# Shaping a nanobody against an HPr family protein from Evansella

The surface this nanobody covers is built from two helical stretches and their adjoining loops, where a leucine and tyrosines lie among amide, hydroxyl and charged side chains. It belongs to an HPr family phosphocarrier protein from Evansella.

Target sequence: MKEKTIIIPEPGLHPEAVSNLVQLAGTYVSSLTISYHGKTVDLKSILGVLSLGIPAGTEIKIIADGEDETDALENIADYFNKQKSA

Starting nanobody (VHH): EVQLVESGGGLVQAGGSLRLSCAASGSIAGINAIGWYRQAPGKQRVVVASILSNGYIVYSNSVKGRFTISRDNAKNTVYLQMNSLKPEDTAVYYCWLRDAFNRDYWGQGTQVTVSS

This is the structural model for those sequences.
């Protein structure tokens, strides 16, 4: 099990961004959860992630557990970094 | 109702190359993701490379720079070009498709064996 802290870029996790993130998370066999203000939800659940209402600039934690946990954390972090460089 | 047929697997020496192909047929309700997974003995089936509906391409860290995924939308075919193969790449490789309703479809798998 590994975890990584990520700062959510502008404009935050609006529905399209959540959909794209959930699609990416769904490629990994590892369990993936997102933690925000003491709440944790399945990162592979679009409704779960939307329920958090995470604004831009917020620090969140992603927790991965499984055979591809390191790949998942690194590629999800890289995905957010590429969003910033747009 | 969706069928995925892999081809191109086989035995190759370390440092060699293989090109996998996967043809998708049947009633496809859109494509949210398409790609390749592999399963080594005693391991879970894990993503090697995939193309998401937004065009984002995912590679396993162990294959970045060596493998290239590509897609021919006219033929509903996805390819995996595997260069600089290592014994660690030995696995059964599966074609995978996730449709617009997030249903997963898998091919039968093709064996890739990389000898030293």
């Amino acid at each position: 099990m590994k975890e990584k802290t990520i700062i959510i870029p502008e404009p935050g996790l609006h529905p399209e961004a959540v959909s794209n993130l959930v699609q990416l998370a769904g490629t990994y066999v590892s369990s993936l959860t997102i933690s925000y203000h003491g709440k944790t939800v399945d990162l592979k659940s679009i409704l779960g992630v939307l329920s958090l209402g995470i604004p831009a600039g917020t620090e969140i934690k992603i927790i991965a557990d499984g055979e591809d946990e390191t790949d998942a954390l690194e590629n999800i972090a890289d995905y957010f970094n590429k969003q910033k460089s747009a | 109702e969706v069928q995925l047929v892999e081809s191109g697997g086989g035995l190759v020496q370390a440092g060699g190359s293989l090109r996998l192909s996967c043809a998708a047929s049947g009633s496809i309700a859109g494509i949210n993701a398409i790609g390749w997974y592999r399963q080594a003995p005693g391991k879970q089936r894990v993503v090697v490379a995939s193309i998401l509906s937004n065009g984002y391409i995912v590679y396993s860290n162990s294959v970045k720079g060596r493998f290239t995924i590509s897609r021919d939308n006219a033929k509903n075919t996805v390819y995996l070009q595997m260069n600089s193969l290592k014994p660690e790449d030995t696995a059964v490789y599966y074609c995978w498709l996730r449709d617009a309703f997030n249903r997963d479809y898998w091919g039968q798998g093709t064996q890739v064996t990389v000898s030293s």

Every structure and binding verdict here comes from computation, not from experiment. Numbering runs sequentially along each chain rather than following an antibody scheme, and residues belong to the binder unless marked as the target's.

In the starting design, CDR2 meets the helices: L52 rests on target L24, S53 hydrogen-bonds to target Q23, N54 touches target N20, and Y56 lies against target L24 and Y79. The framework also takes part, reaching the target loop residues Y28, E67 and D68 and hydrogen-bonding to target T27, D71, E74 and N75. Each variant is made from the best design so far, the incumbent, and compared with it.

## N54->S/Y56->F

The binder bearing N54->S/Y56->F is predicted to engage the target about as tightly as the starting design, which remains the incumbent. N54 sits against target N20, whereas the shorter serine only grazes target N20 and Q23. F56 keeps the tyrosine's contacts with target L24 and Y79, suggesting that this packing needs no hydroxyl.

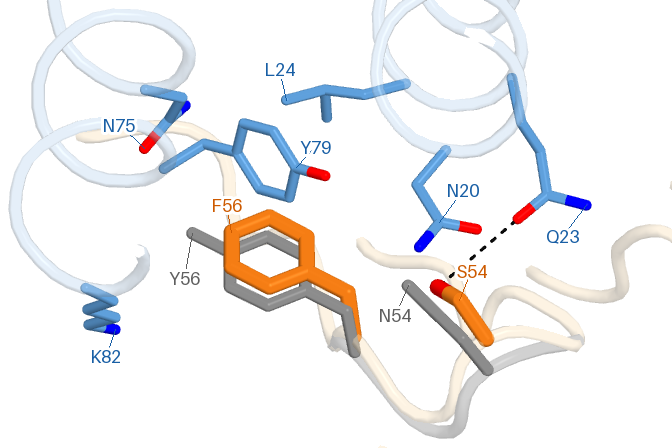
N54->S and Y56->F near target N20, Q23, L24 and Y79, with old side chains in gray, new ones in orange and target residues in blue. The close-ups each come from a single predicted structure, whose polar contacts are dashed; the text counts only contacts that most of the models share.

## S50->L/L52->I

For the S50->L/L52->I variant, predicted affinity falls sharply. In the incumbent, S50 of CDR2 just brushes target T27 and L52 rests on target L24. The variant cannot be placed reliably on the target, so there are no new contacts to read. Added bulk at 50 or altered branching at 52 could be responsible, and neither is kept.

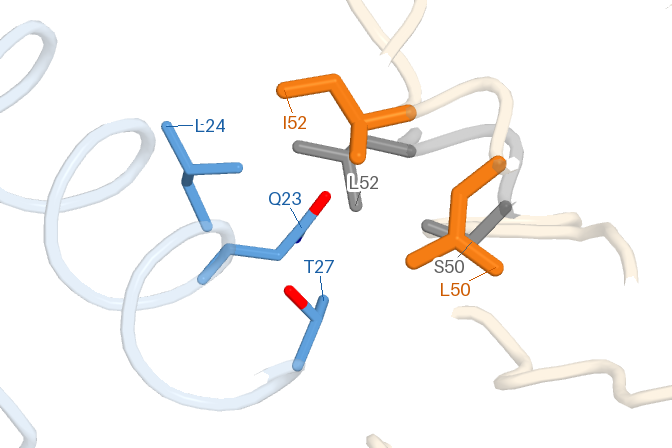
S50->L and L52->I beside target Q23, L24 and T27.

## Y56->I

For modelled binding, Y56->I is neutral, and the starting design stands. Isoleucine retains the contact with target Y79 but gives up the one with target L24. An aliphatic side chain apparently supplies enough nonpolar surface to stand in for the ring.

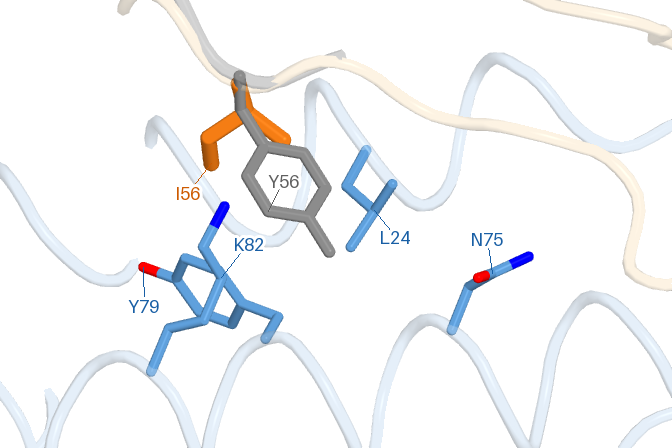
Y56->I with target L24, N75, Y79 and K82.

## N54->F

In the N54->F variant, predicted recognition of the target is better. Asparagine meets only target N20, while phenylalanine spreads across target N20, Q23 and Y79. A broad, flat ring can lie against amide and aromatic side chains alike, which plausibly explains the gain. Framework K64 also acquires a salt bridge with target D78. This variant becomes the incumbent.

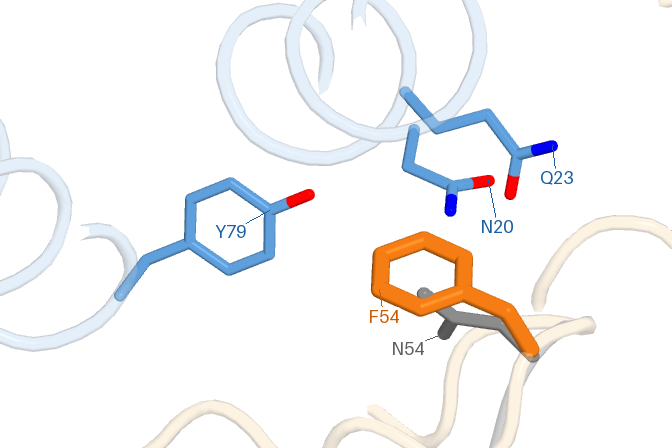
N54->F with target N20, Q23 and Y79.

## S50->K

It seems from the models that the S50->K variant binds far less strongly than the incumbent, and it is dropped. Serine makes only glancing contact with target T27, and with lysine no dependable arrangement of the complex emerges. A long, charged side chain may be hard to accommodate here.

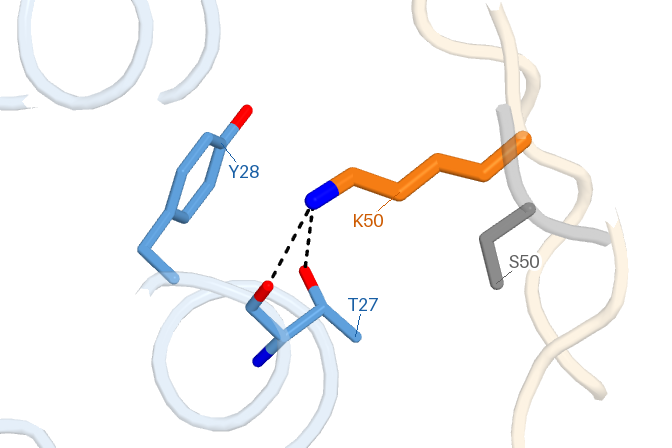
S50->K beside target T27 and Y28.

## A33->N

In the A33->N variant, the computed interaction with the target is preserved. Alanine at this CDR1 position has no steady partner, whereas asparagine reaches target Q23 and leans on it. Meanwhile Y56 loses contact with target L24, so gain and loss may cancel. The incumbent is unchanged.

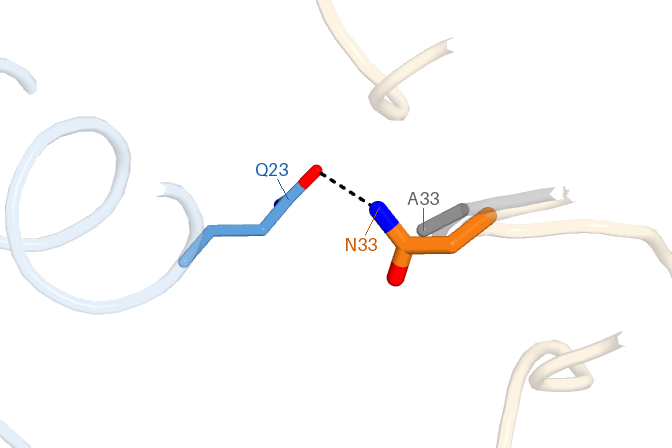
A33->N beside target Q23.

## L52->T

The binder bearing L52->T is expected to engage the target less tightly than the incumbent does. Leucine makes a hydrophobic contact with target L24, which the shorter, more polar threonine replaces with a faint touch on target Q23. Losing that leucine pairing is the likely cost, and L52 stays.

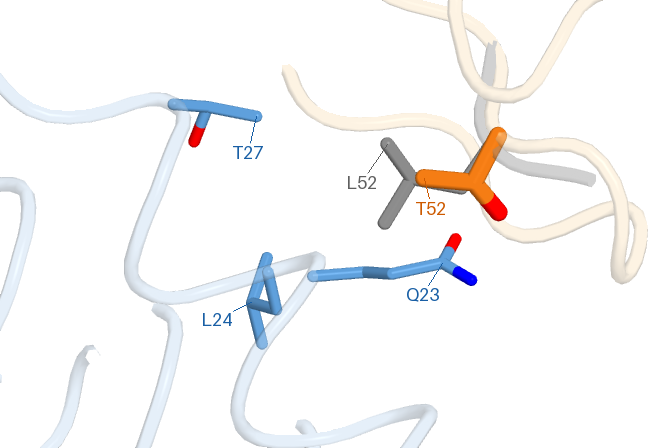
L52->T with target Q23, L24 and T27.

## S53->A

For the S53->A variant, predicted affinity stays level. Removing the hydroxyl abolishes the hydrogen bond to target Q23 and leaves only marginal contact. Such a bond may be worth little overall, because both partners can also bond to water. The incumbent keeps its serine.

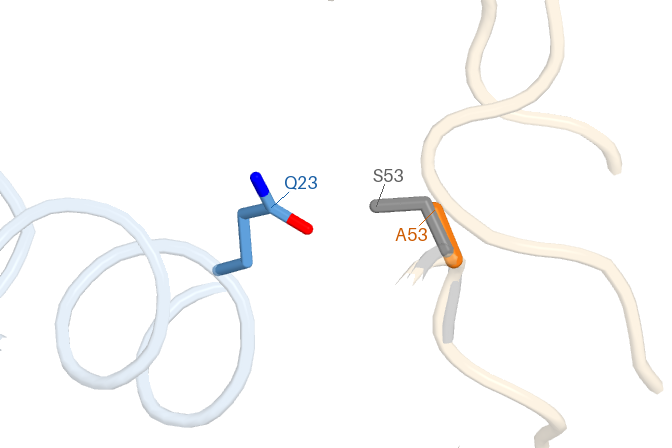
S53->A beside target Q23.

## S50->R/S53->G

For modelled binding, S50->R/S53->G is severely detrimental, and the pair is discarded. Where serine hardly reaches target T27, arginine presses against target T27 and Y28 and hydrogen-bonds to both. G53 loses the bond to target Q23. Elsewhere, V58 gains contact with target L24 and N75, and N61 with target E74, but Y56 leaves target L24 and S60 loses its bond to target D71.

New contacts therefore need not mean a better design. The other results at 50 cast suspicion on arginine, which may force the interface to shift, but glycine could also loosen CDR2, and the two effects are not separated.

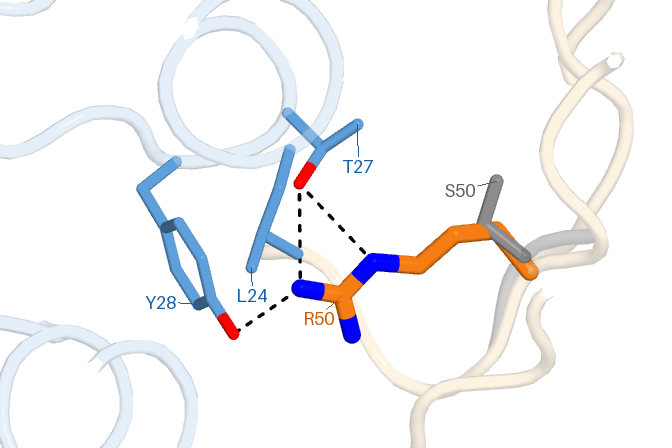
S50->R with target L24, T27 and Y28.

## Y59->S/R98->Y

In the Y59->S/R98->Y variant, predicted recognition is poorer, so neither substitution is retained. The backbone of Y59 in CDR2 hydrogen-bonds to target N75, but S59 merely skims that residue, hinting that a side chain can help position its own backbone. In CDR3, R98 lightly touches target G26, while Y98 finds no stable partner. V58 gains contact with target Y28, and the salt bridge from K64 to target D78 disappears.

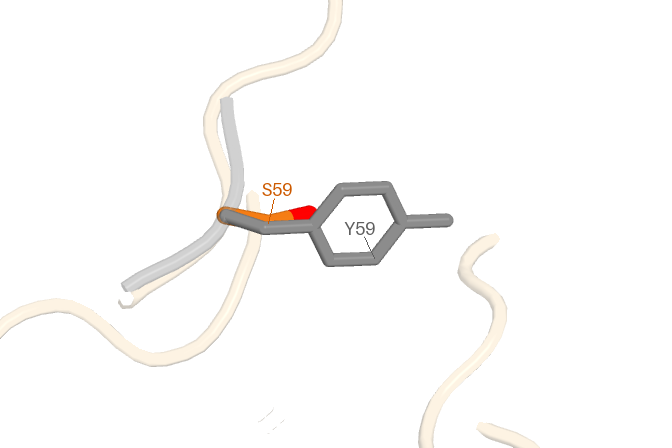
Y59->S, with no target residue near enough to be drawn.

## L52->Y/Y59->F

The models suggest that the L52->Y/Y59->F variant binds less strongly than the incumbent, which stays in place. Y52 still lies on target L24 and adds a hydrogen bond to target T27, while F59 preserves the backbone bond to target N75. Y56 gains bonds to target D78 and the backbone of target N75, and V47 meets target T27.

Against this, both S53 and F54 lose their hold on target Q23, and K64 loses its bond to target N75. The larger ring at 52 may push CDR2 away from target Q23, although neither substitution is tested alone.

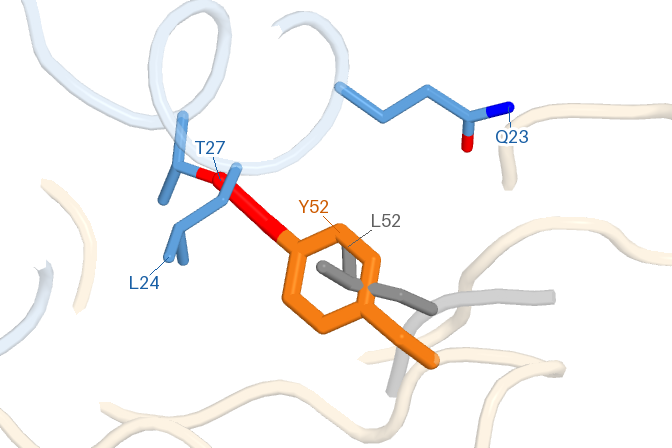
L52->Y with target Q23, L24 and T27.

## R98->Y

In the R98->Y variant, the computed interaction is weakened, and arginine stays. The only difference is the loss of a slight touch on target G26, so the contacts do not really explain the result. Because this substitution is unfavorable alone, the earlier loss with Y59->S/R98->Y cannot be pinned on S59.

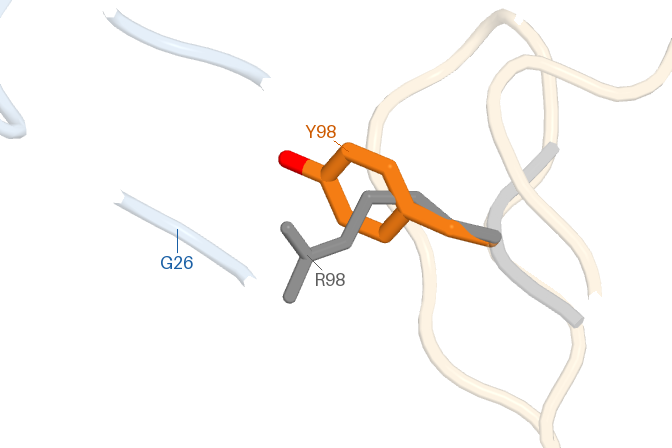
R98->Y near target G26.

## Y56->H

The binder bearing Y56->H is predicted to engage the target about as tightly as the incumbent, and does not replace it. In the incumbent, Y56 lies against target L24, Y79 and K82, of which the smaller histidine keeps only Y79. The Y59 backbone bond to target N75 and the K64 salt bridge to target D78 also go. Why these losses cost so little is unclear, though histidine, like isoleucine, maintains contact with target Y79.

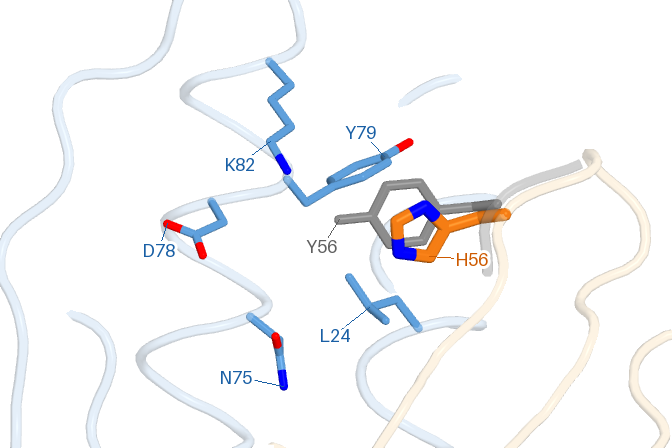
Y56->H with target L24, N75, D78, Y79 and K82.

## Y56->F/V58->S

For the Y56->F/V58->S variant, predicted affinity rises, and both substitutions join F54 in the new incumbent. F56 keeps the contacts with target L24, Y79 and K82 and adds target D78. Further along CDR2, valine only skirts target L24, Y28 and N75, whereas serine settles against target N75. Framework V47 and W96 of CDR3 gain contact with target T27, while N61 loses its packing against target D71 and K64 its salt bridge to target D78.

The pair may let the binder seat more closely. Y56->F has otherwise appeared only in a neutral pair, and V58->S is never isolated, so the credit belongs to the combination.

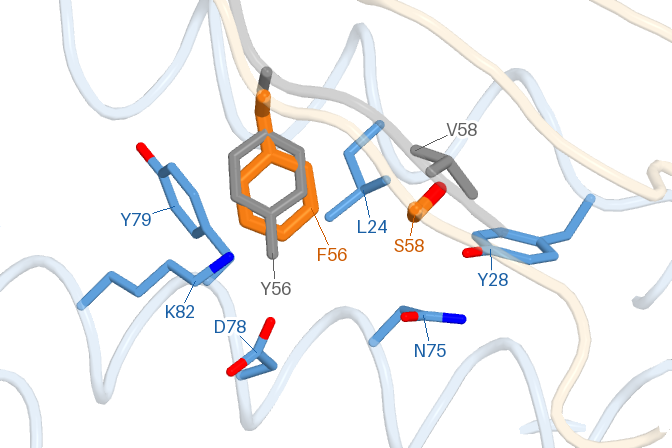
Y56->F and V58->S with target L24, Y28, N75, D78, Y79 and K82.

## S50->L

For modelled binding, S50->L is detrimental, and serine is retained. Leucine turns a slight touch on target T27 into full contact, and S58 gains a hydrogen bond to target Y28, so the contacts alone do not account for the decline. Leucine, lysine and arginine are all much larger than serine, however, and crowding would fit every result at this position.

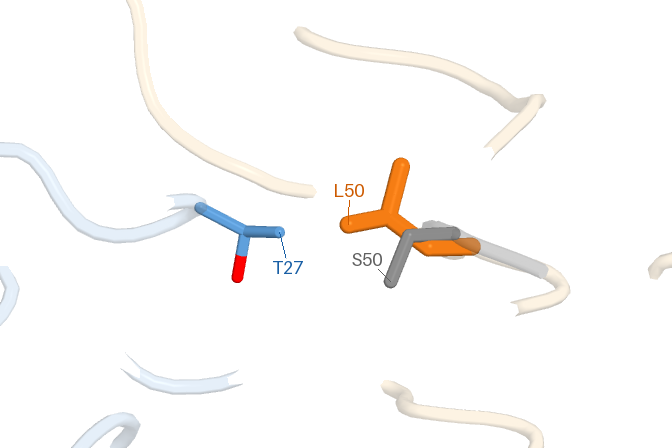
S50->L beside target T27.

## S58->Y

In the S58->Y variant, predicted recognition is intact but no better, so S58 remains. Tyrosine keeps the contact with target N75 and extends to target L24, and the S53 backbone gains a bond to target Q23. F56 loses target L24 at the same time, so one ring seems simply to take over from the other. Position 58 evidently has room for a large side chain.

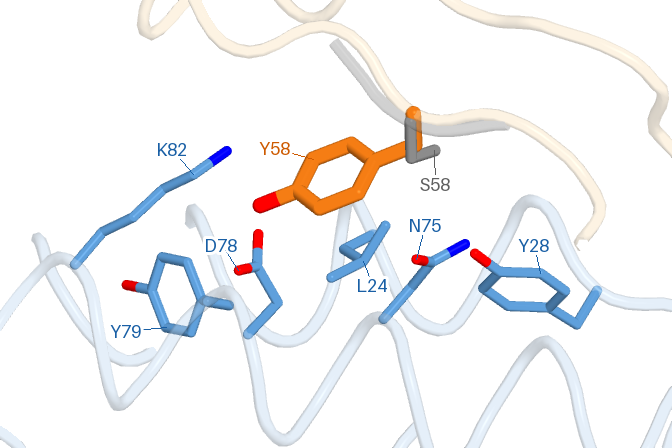
S58->Y with target L24, Y28, N75 and Y79.

## A33->N with F56 and S58 in place

It seems from the models that the A33->N variant now binds more strongly than the incumbent, and it takes over that role. Alanine has no lasting target contact, while asparagine hydrogen-bonds to target Q23, a natural pairing since each amide can both donate and accept.

Earlier, the same substitution only leaned on target Q23 and came with a lost contact at 56. The changes at 56 and 58 may have positioned the binder so that the bond can form, which shows why a neutral substitution can be worth retesting in a new background.

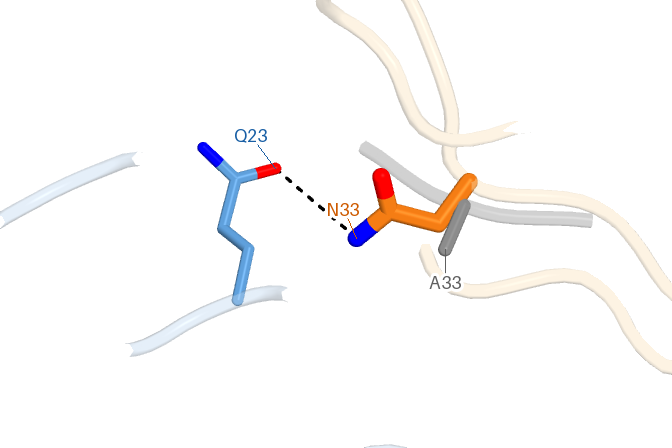
A33->N with target Q23.

## I57->P

In the I57->P variant, the computed interaction is weakened, and proline is not adopted. Either residue at this CDR2 position makes only fleeting contact with target K82, and the changes appear elsewhere. N33 loses its bond to target Q23, F54 leaves that residue too, and F56 leaves target L24. New contacts from L52 to target T27 and from K64 to target N75 apparently do not compensate. Proline restricts the backbone and probably alters how the loop presents its rings.

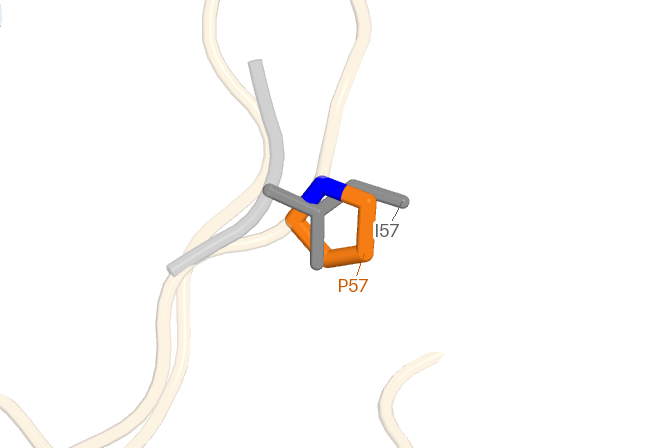
I57->P, with no target residue close enough to be shown.

## The resulting design

The best design carries A33->N/N54->F/Y56->F/V58->S. It is predicted to bind far better than the starting nanobody, and its interface is modelled with confidence.

Final sequence: EVQLVESGGGLVQAGGSLRLSCAASGSIAGINNIGWYRQAPGKQRVVVASILSFGFISYSNSVKGRFTISRDNAKNTVYLQMNSLKPEDTAVYYCWLRDAFNRDYWGQGTQVTVSS

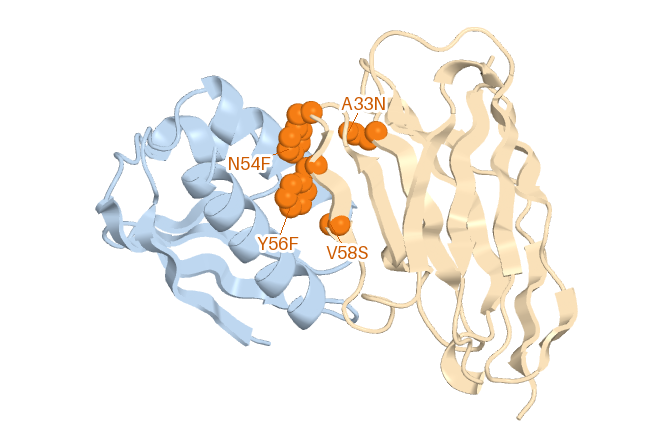
The whole final complex, with the target in pale blue, the binder in pale orange and the side chains that differ from the start as orange spheres.

## What this target wants from a binder

The predictions favor a nonpolar CDR2 face laid across the two helices: leucine at 52 on target L24, and phenylalanine at 54 over target N20, Q23 and Y79. Position 56 accepts several side chains that reach target Y79, with phenylalanine favored in combination with serine at 58, where tyrosine does about as well. In that setting, asparagine at 33 adds a useful hydrogen bond to target Q23, whereas the hydroxyl at 53 is dispensable.

Around this core, the models retain a framework footing whose alternatives are untested. Y37 bonds to the backbone of target T27, V47 lies on target Y28, and K43, Q44 and V46 gather around target E67. S60 and N61 bond to target D71, with N61 also reaching target E74, next to the bond from the CDR2 backbone at 59 to target N75.

The predictions disfavor bulky side chains at 50, threonine at 52, proline at 57 and tyrosine in place of R98. Isoleucine and tyrosine at 52 appear only in unfavorable pairs, leaving leucine the best-supported choice there.